The target is adenine phosphoribosyltransferase from Coccoidea.

Target sequence: MSTITLPKEAQEAAKKLPKYFVFYPDFPKPGINFWDVFSLLKNREAFDLFNTVLAGYAKVMTGKVDVVVGIEARGFLFGPLLANYLGCSFVPVRKKGKLPGKTKAITYTIEYGSDTMEIQDDSVQSGQKVLIVDDCLATGGTLSATCELIISLGAEIVDCLVIYRIPDVPESGNIPASVTTLCRFV

Starting minibinder: HETYAEARARFERIVAAKRAELADTGDLVVPNIFTINDGGRLSAEFILTVRRASDPERRAVIVRSFTVPL

Modelled complex:
Amino acid sequence: MSTITLPKEAQEAAKKLPKYFVFYPDFPKPGINFWDVFSLLKNREAFDLFNTVLAGYAKVMTGKVDVVVGIEARGFLFGPLLANYLGCSFVPVRKKGKLPGKTKAITYTIEYGSDTMEIQDDSVQSGQKVLIVDDCLATGGTLSATCELIISLGAEIVDCLVIYRIPDVPESGNIPASVTTLCRFV
Amino acid sequence: HETYAEARARFERIVAAKRAELADTGDLVVPNIFTINDGGRLSAEFILTVRRASDPERRAVIVRSFTVPL
């Protein structure tokens, strides 16, 4: 498996980001320590560092990405910025019923039922190279389902990018692509 | 024409056969069912992918795909 190494400036910025992280205990449920990605966006200093990290990642991925796919809703916060740095398009993946036009959806099992993610059928073409983005990695179920959607359209996933990986959460999905975590230690 | 239940049963047989064929190879056999919504016309797409142990990048290859109306 390939390992992505950020430029030095981006590495230094990524090391500084965790001091701006804000967590909310017992949200939305008891026992969860919720990581708030907006803590990086609402603080101008954190946002400058975050943009430096994203630009550094985009530099490494230049020429390798045809489409950035962002997972609702927090992947929408920085996916278009990455697409702009990379010079490519941005495409959303959303929960059932939120996208117009011809859609393809995957339903996957969760603890007390199922969840459904969908994409517009014409937004990703066979043979394209896709970067998938979300704010964090927990169990990996949503990310895995999104990967399977992209594969079903005949596209190749070149990486999955998250900012933060939630510690001590058992993975429930088999993610069929590499995953880059920008901030490894919090 | 083939119903969803008939198609699903056929797909399960296809998956079982592929798993038997690739037993002990280390290959991953990954079945998925998708819903296509085309202006309110719904269909189910059945896709079977394989990831070869011999492929260092473990790329998913579609080995069977078919669609039935819902």

All structures and binding effects here are model predictions, and experiments might show something different.

## Design 1

Asn37Leu with Glu45His, computed against the starting design, is strongly negative for binding. In that incumbent, binder Asn37 pairs its backbone with target Thr103, and binder Glu45 forms a salt bridge with target Lys104. The variant has no reliable pose. Histidine cannot supply the negative charge, a plausible cause, though Leu37 may contribute.

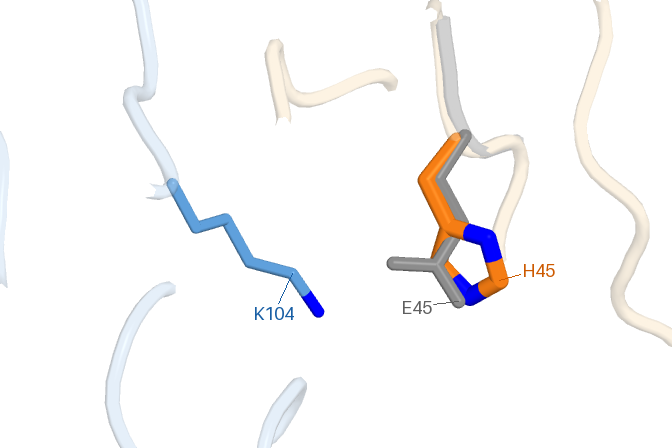
Glu45His near target Lys104, overlaid on the incumbent's pose, with the old side chain gray, the new one orange and target residues blue. In every panel, a dashed line is a polar contact in that particular model; only those that persist from model to model count as bonds in the text.

## Design 2

For Ile36Ser, Glu45Lys and Arg51Leu, the prediction is a much looser binder than the incumbent. Binder Ile36 lies against target Lys102 and Lys104, while binder Arg51 pairs with target Glu148. The mutations shrink that hydrophobic side chain, remove the arginine's charge and put a lysine where Glu45 faced target Lys104. Any of these could explain why the model finds no convincing complex.

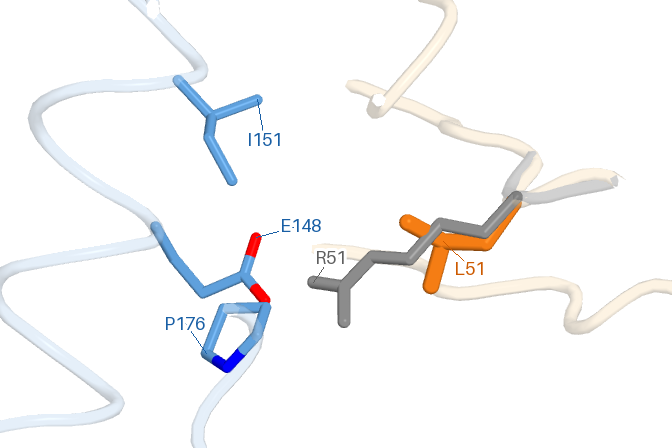
Arg51Leu overlaid on the incumbent's pose, with target Glu148, Ile151 and Pro176.

## Design 3

According to the structural model, Phe34Ile, Ile47Leu and Glu57Ile together increase binding. In the binder's first strand, Ile34 keeps the phenylalanine's contact with target Lys104 and Ile106 but gives up the helix residues Glu148, Leu149 and Ser152. Binder Leu47 still meets target Ser152. In a binder loop, Glu57 sat near the like charge of target Glu156, whereas Ile57 rests on target Ala177.

Binder Thr49 also gains a hydrogen bond to target Glu148, binder Asn32 reaches target Ile106, and binder Ala60 leaves target Ile151. Relief of repulsion may help, but no mutation is isolated. All three carry forward in the new incumbent.

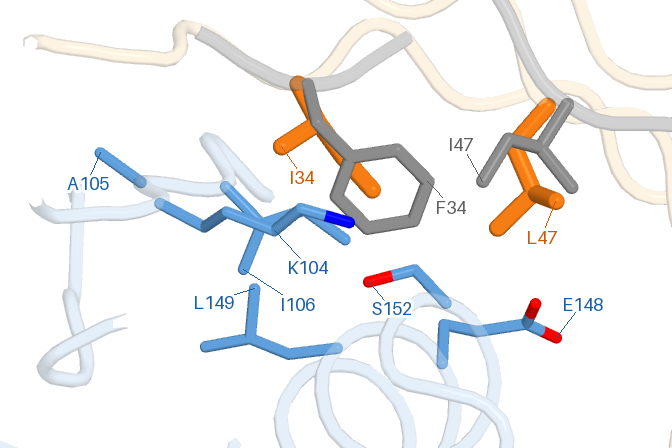
Phe34Ile and Ile47Leu, with target Lys104, Ile106, Glu148, Leu149 and Ser152.

## Design 4

Computed against the incumbent, Thr49Arg with Arg58Gly is a large setback for binding. Binder Thr49 hydrogen-bonds to target Glu148, and binder Arg58 only grazes target Pro176. The variant cannot be placed with confidence. Arginine complements glutamate in charge but may be too long for this spot, and glycine may loosen the binder's loop.

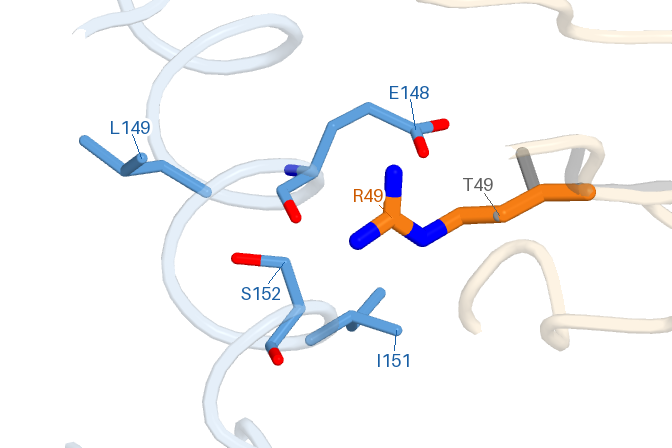
Thr49Arg overlaid on the incumbent's pose, with target Glu148, Leu149, Ile151 and Ser152.

## Design 5

Ile57Glu with Arg58Lys gives a binder predicted to be far looser than the incumbent. Binder Glu57 only brushes target Ala177, where isoleucine sat snugly, and binder Lys58 stays as marginal as arginine was. Binder Thr49 loses target Glu148, and binder Arg51 loses its hydrogen bond to target Ser144. Restoring the acid may unsettle the neighboring polar contacts, although the lysine could share responsibility.

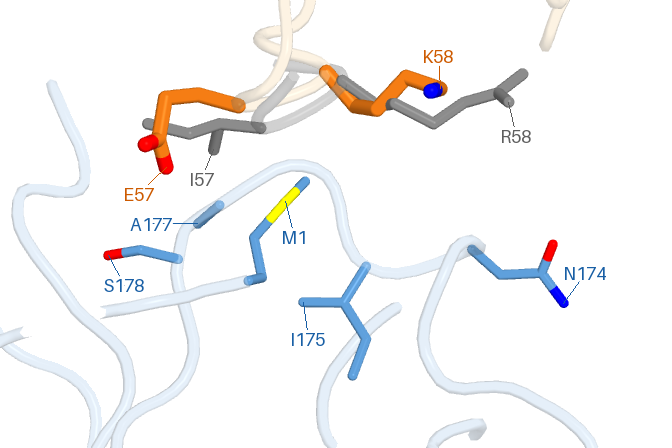
Ile57Glu and Arg58Lys, with target Asn174, Ile175, Ala177 and Ser178.

## Design 6

In the model, Leu47Phe, Arg51Tyr and Ile62Val decrease binding. Binder Arg51 forms a salt bridge with target Glu148 and hydrogen bonds to target Ser144 and the Asn174 backbone. Of these partners, Tyr51 keeps only Glu148, through a neutral hydrogen bond. Binder Val62 nearly loses target Ile151, and binder Ile57 leaves target Ala177. Both new rings reach target Ile151, but this and other new contacts apparently do not make up for the losses.

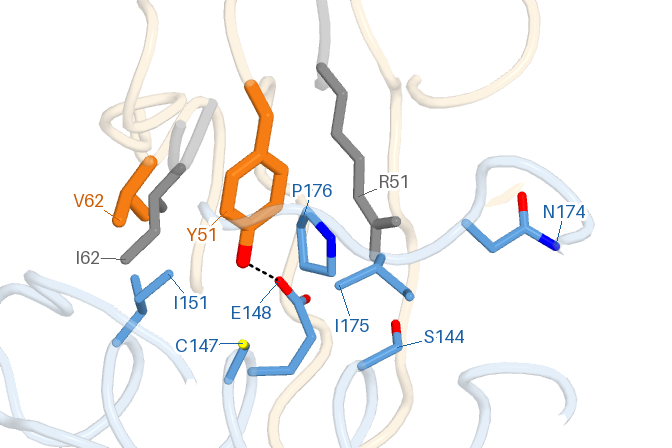
Arg51Tyr and Ile62Val, with target Ser144, Glu148, Ile151, Asn174 and Pro176.

## Design 7

The computed effect of Thr35Val, Leu47Gly and Ala60Met is strongly negative for binding, with no dependable pose. In the incumbent, binder Thr35 pairs its backbone with target Ala105, binder Leu47 covers target Ser152, and binder Ala60 fits against target Pro176. Glycine may destabilize the binder's second strand, and methionine may crowd the proline. The valine's part is unclear.

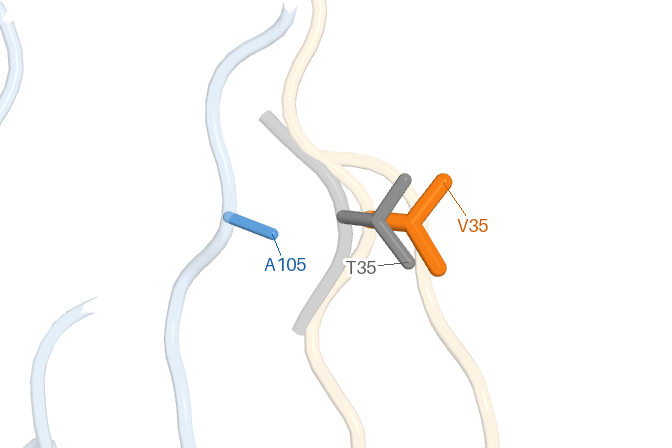
Thr35Val overlaid on the incumbent's pose, with target Ala105.

## Design 8

With Ile34Val, Asp38Ser and Leu47Tyr, the binder is expected to be looser than the incumbent. Binder Val34 adds contact with target Ala105 and Leu149, binder Ser38 still meets target Lys102, and binder Tyr47 gains a hydrogen bond to the target Glu148 backbone. Binder Asn32 loses target Ile106. These contacts do not readily explain the decline, though removing an acid beside a lysine may cost some attraction.

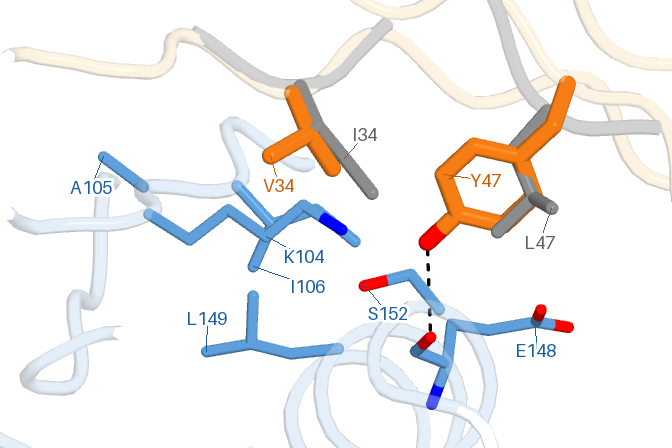
Ile34Val and Leu47Tyr, with target Lys104, Ala105, Ile106, Glu148, Leu149 and Ser152.

## Design 9

The structural model has Ile36Trp with Ala60Val weakening binding. Binder Trp36 keeps target Lys104 but loses Lys102, and binder Val60 no longer holds target Pro176. The binder shifts: its Asn37 loses backbone pairing with target Thr103, while its Ile33 pairs with target Thr107 at the other end of the strand. One or both larger side chains may be incompatible with the original seating.

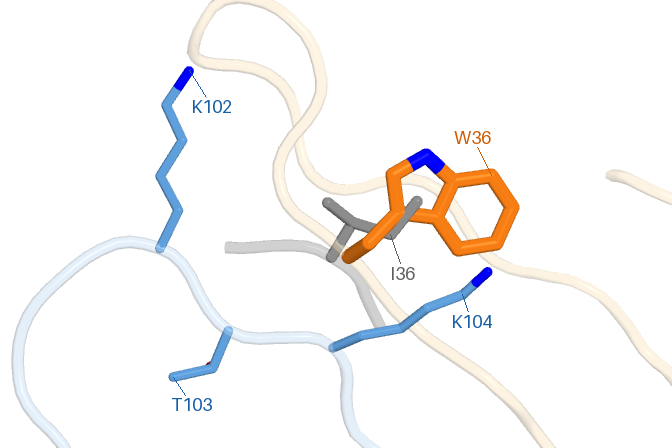
Ile36Trp, with target Lys102, Thr103 and Lys104.

## Design 10

His1Gly with Leu28Asn, computed against the incumbent, is positive for binding. Binder Leu28 hardly reached target Asn174, but Asn28 hydrogen-bonds to it, an amide suiting a polar loop residue. Binder position 1 makes no lasting contact either way, so Asn28 is the likelier contributor, though it is not tested alone.

Binder Ile34 gains target Leu149, while binder Asn32 releases target Glu148 and binder Leu47 releases target Ser152. Both mutations carry forward in the new incumbent.

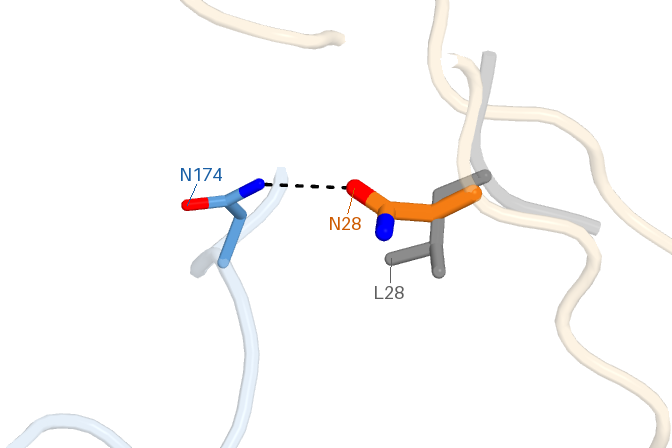
Leu28Asn, with target Asn174.

## Design 11

For Val30His, Asn32Leu and Arg58Trp, the model expects a much looser binder than the incumbent and settles on no clear pose. Binder Val30 skims target Glu148, binder Asn32 touches target Ile106, and binder Arg58 now lies against target Asn174. Leucine looks a reasonable partner for isoleucine, but the new rings may crowd the interface. The cause is unresolved.

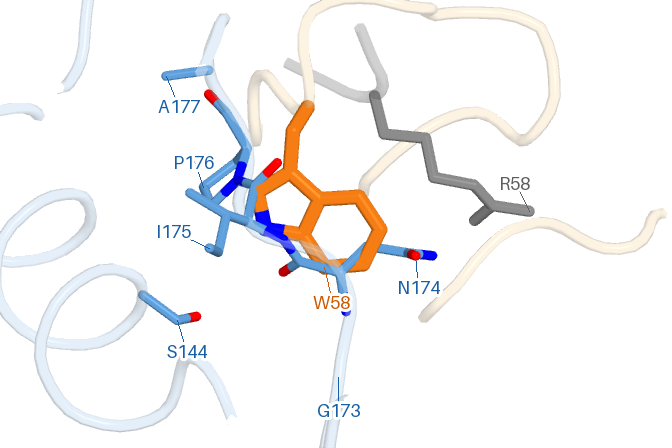
Arg58Trp overlaid on the incumbent's pose, with target Ser144 and the loop from Gly173 to Ala177.

## Design 12

According to the model, Glu45Arg, Arg58Met and Arg59Ala sharply decrease binding, leaving the pose uncertain. Binder position 45 again turns from a salt-bridge partner of target Lys104 into a like charge. The binder's loop also loses its arginines beside target Asn174 and Pro176. Repulsion is a plausible explanation, consistent with Design 2, but the loop mutations may matter too.

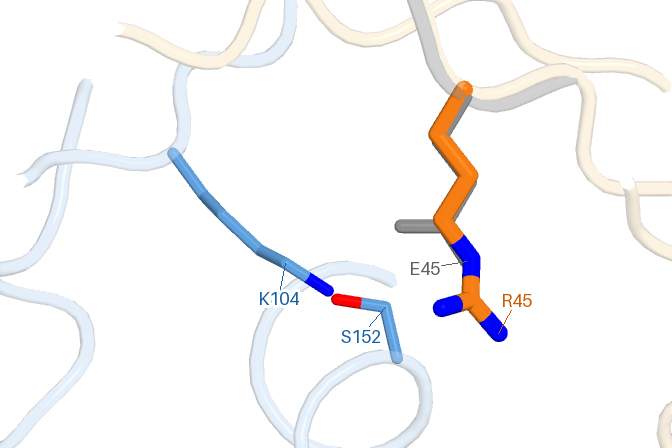
Glu45Arg overlaid on the incumbent's pose, with target Lys104 and Ser152.

## Design 13

Computed against the incumbent, Ile34Met with Ile57Asn is heavily unfavorable for binding. Binder Met34 keeps the isoleucine's partners and extends to target Ala105, Glu148 and Ser152. Binder Asn57 trades nonpolar contact with target Ala177 for a backbone hydrogen bond and touches target Ser178. Binder Thr49 no longer sits closely against target Glu148.

The added contacts do not account for so large a drop. Methionine's flexibility may carry a cost, as may a polar residue at position 57, which would fit Design 5.

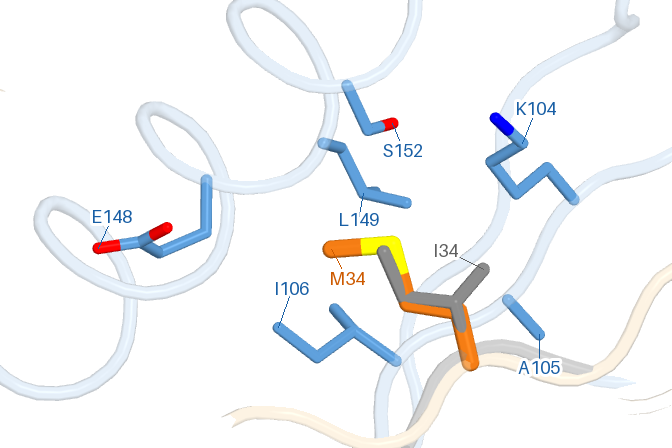
Ile34Met, with target Lys104, Ala105, Ile106, Glu148, Leu149 and Ser152.

## Design 14

Thr35Ile with Pro56Lys is predicted to bind far more loosely than the incumbent, and no trustworthy pose emerges. Binder Thr35 pairs with target Ala105 through its backbone, which isoleucine could also do, and binder Pro56 scarcely meets target Met1. The contacts therefore offer little explanation. The threonine hydroxyl, also removed in Design 7, or the proline's hold on loop shape may matter.

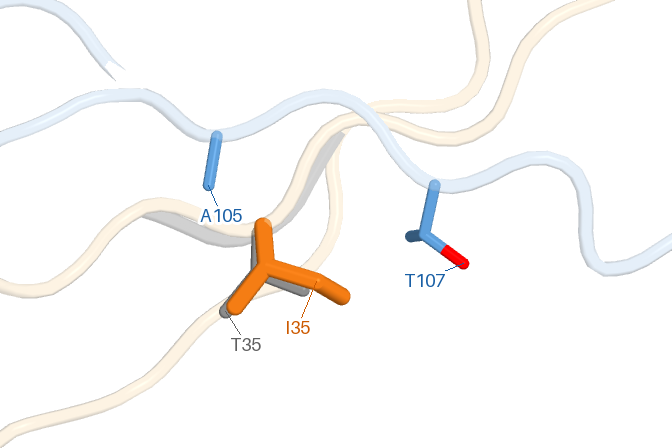
Thr35Ile, with target Ala105 and Thr107.

## Design 15

In the structural model, Glu45Leu, Arg51Tyr and Ala60Glu greatly reduce binding. The binder gives up the charges that pair with target Lys104 and Glu148, and puts an acid where its alanine met the nonpolar ring of target Pro176. No credible complex remains. Design 6 kept a pose with Tyr51, which suggests that the other mutations add to the damage.

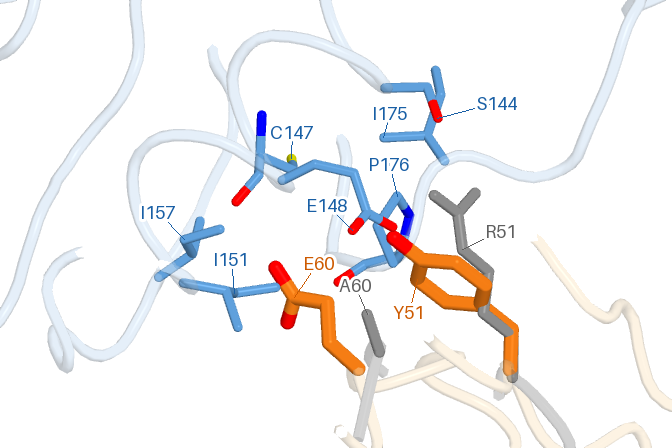
Arg51Tyr and Ala60Glu overlaid on the incumbent's pose, with target Ser144, Glu148, Ile151 and Pro176.

## Design 16

The computed result for Asn37Tyr with Glu45Asp is strongly negative for binding, without a reliable pose. Binder Asp45 keeps the charge but may be too short to reach target Lys104. Binder Tyr37 adds bulk where the backbone pairs with target Thr103. As in Design 1, these positions change together, so their effects cannot be separated.

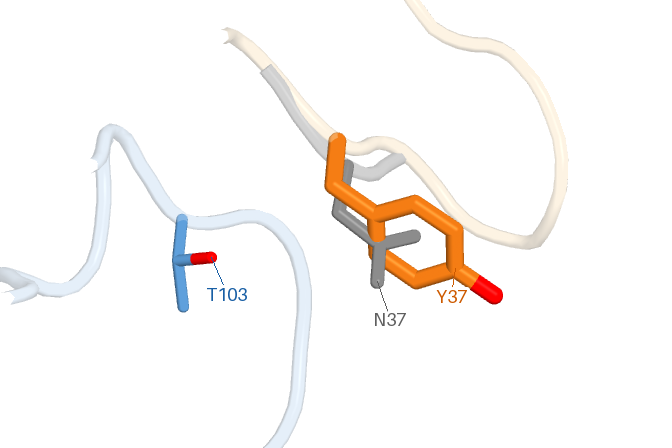
Asn37Tyr, with target Thr103.

## Design 17

With Ile36His, Ile57Tyr and Arg58Gln, the prediction is a much looser binder than the incumbent and an unresolved pose. The binder's isoleucines cover target Lys102, Lys104 and Ala177, and more polar rings may fit those surfaces poorly. Glutamine also shortens and neutralizes the binder side chain beside target Asn174.

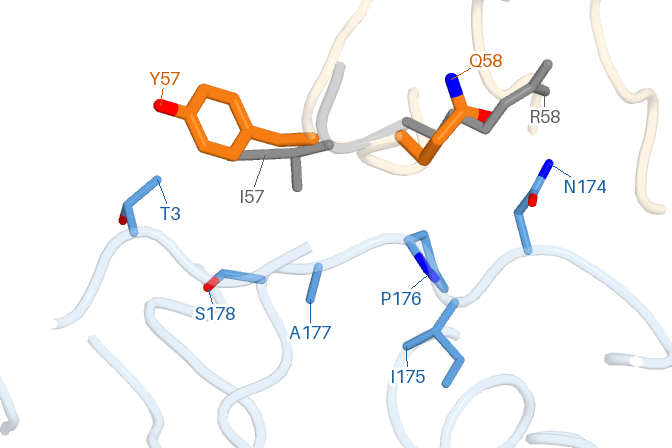
Ile57Tyr and Arg58Gln overlaid on the incumbent's pose, with the target loop from Asn174 to Ser178.

## Design 18

According to the model, Asp38Asn with Arg58Tyr cuts binding severely, and the binder cannot be positioned with certainty. Binder Asp38 loses its charge beside target Lys102, and a ring replaces binder Arg58 beside target Asn174. Design 8 kept a pose without the aspartate, so suspicion leans toward position 58, though neither mutation is isolated.

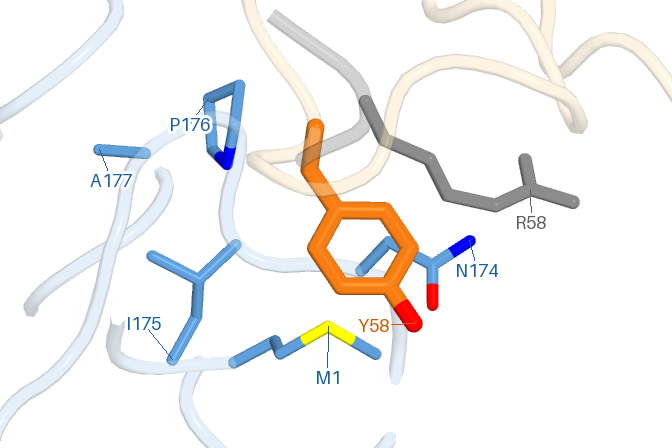
Arg58Tyr overlaid on the incumbent's pose, with target Met1, Asn174, Ile175, Pro176 and Ala177.

## Final design

Design 10 is the best overall, carrying His1Gly, Leu28Asn, Phe34Ile, Ile47Leu and Glu57Ile. It is predicted to bind far better than the starting design, with a confidently modelled interface.

Final sequence: GETYAEARARFERIVAAKRAELADTGDNVVPNIITINDGGRLSAEFLLTVRRASDPIRRAVIVRSFTVPL

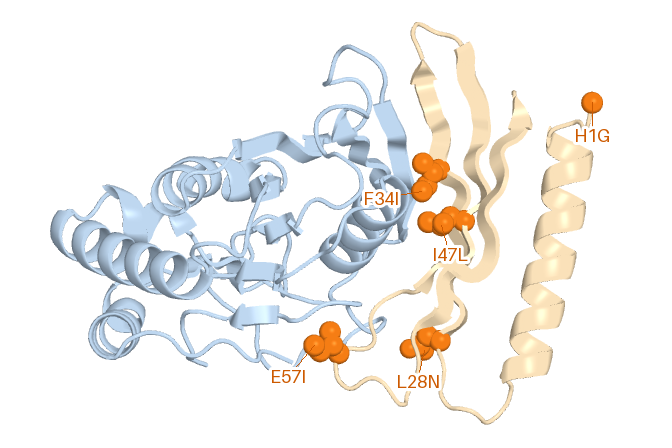
The final complex, with the target pale blue, the binder pale orange and side chains that differ from the start as orange spheres.

## What the target wants

Every design combines mutations, so preferences at single positions are inferences. Along the target's strand, the predictions favor backbone pairing of binder Thr35 and Asn37 with target Ala105 and Thr103. Branched hydrophobic side chains flank that pairing: binder Ile34 against target Lys104, Ile106 and Leu149, and binder Ile36 against target Lys102 and Lys104. The target's lysines appear to suit acids, especially binder Glu45 opposite Lys104, with binder Asp38 beside Lys102.

At the target's helix, the predictions favor binder Arg51, which links target Glu148, Ser144 and the Asn174 backbone. The small hydroxyl-bearing Thr49 of the binder also engages target Glu148, and binder Ile62 covers target Ile151. The target's loop appears to suit binder Asn28 and Arg58 at Asn174, a small Ala60 at Pro176 and a nonpolar Ile57 at Ala177.

The predictions argue against replacing binder Glu45 or Arg58, even conservatively, since every design that does so fares far worse. They also disfavor designs with aromatic rings at binder positions 36, 47 or 51, glutamate or asparagine at 57, or anything larger than alanine at 60. Extra contacts alone are a poor guide, as several designs gain them while losing predicted affinity.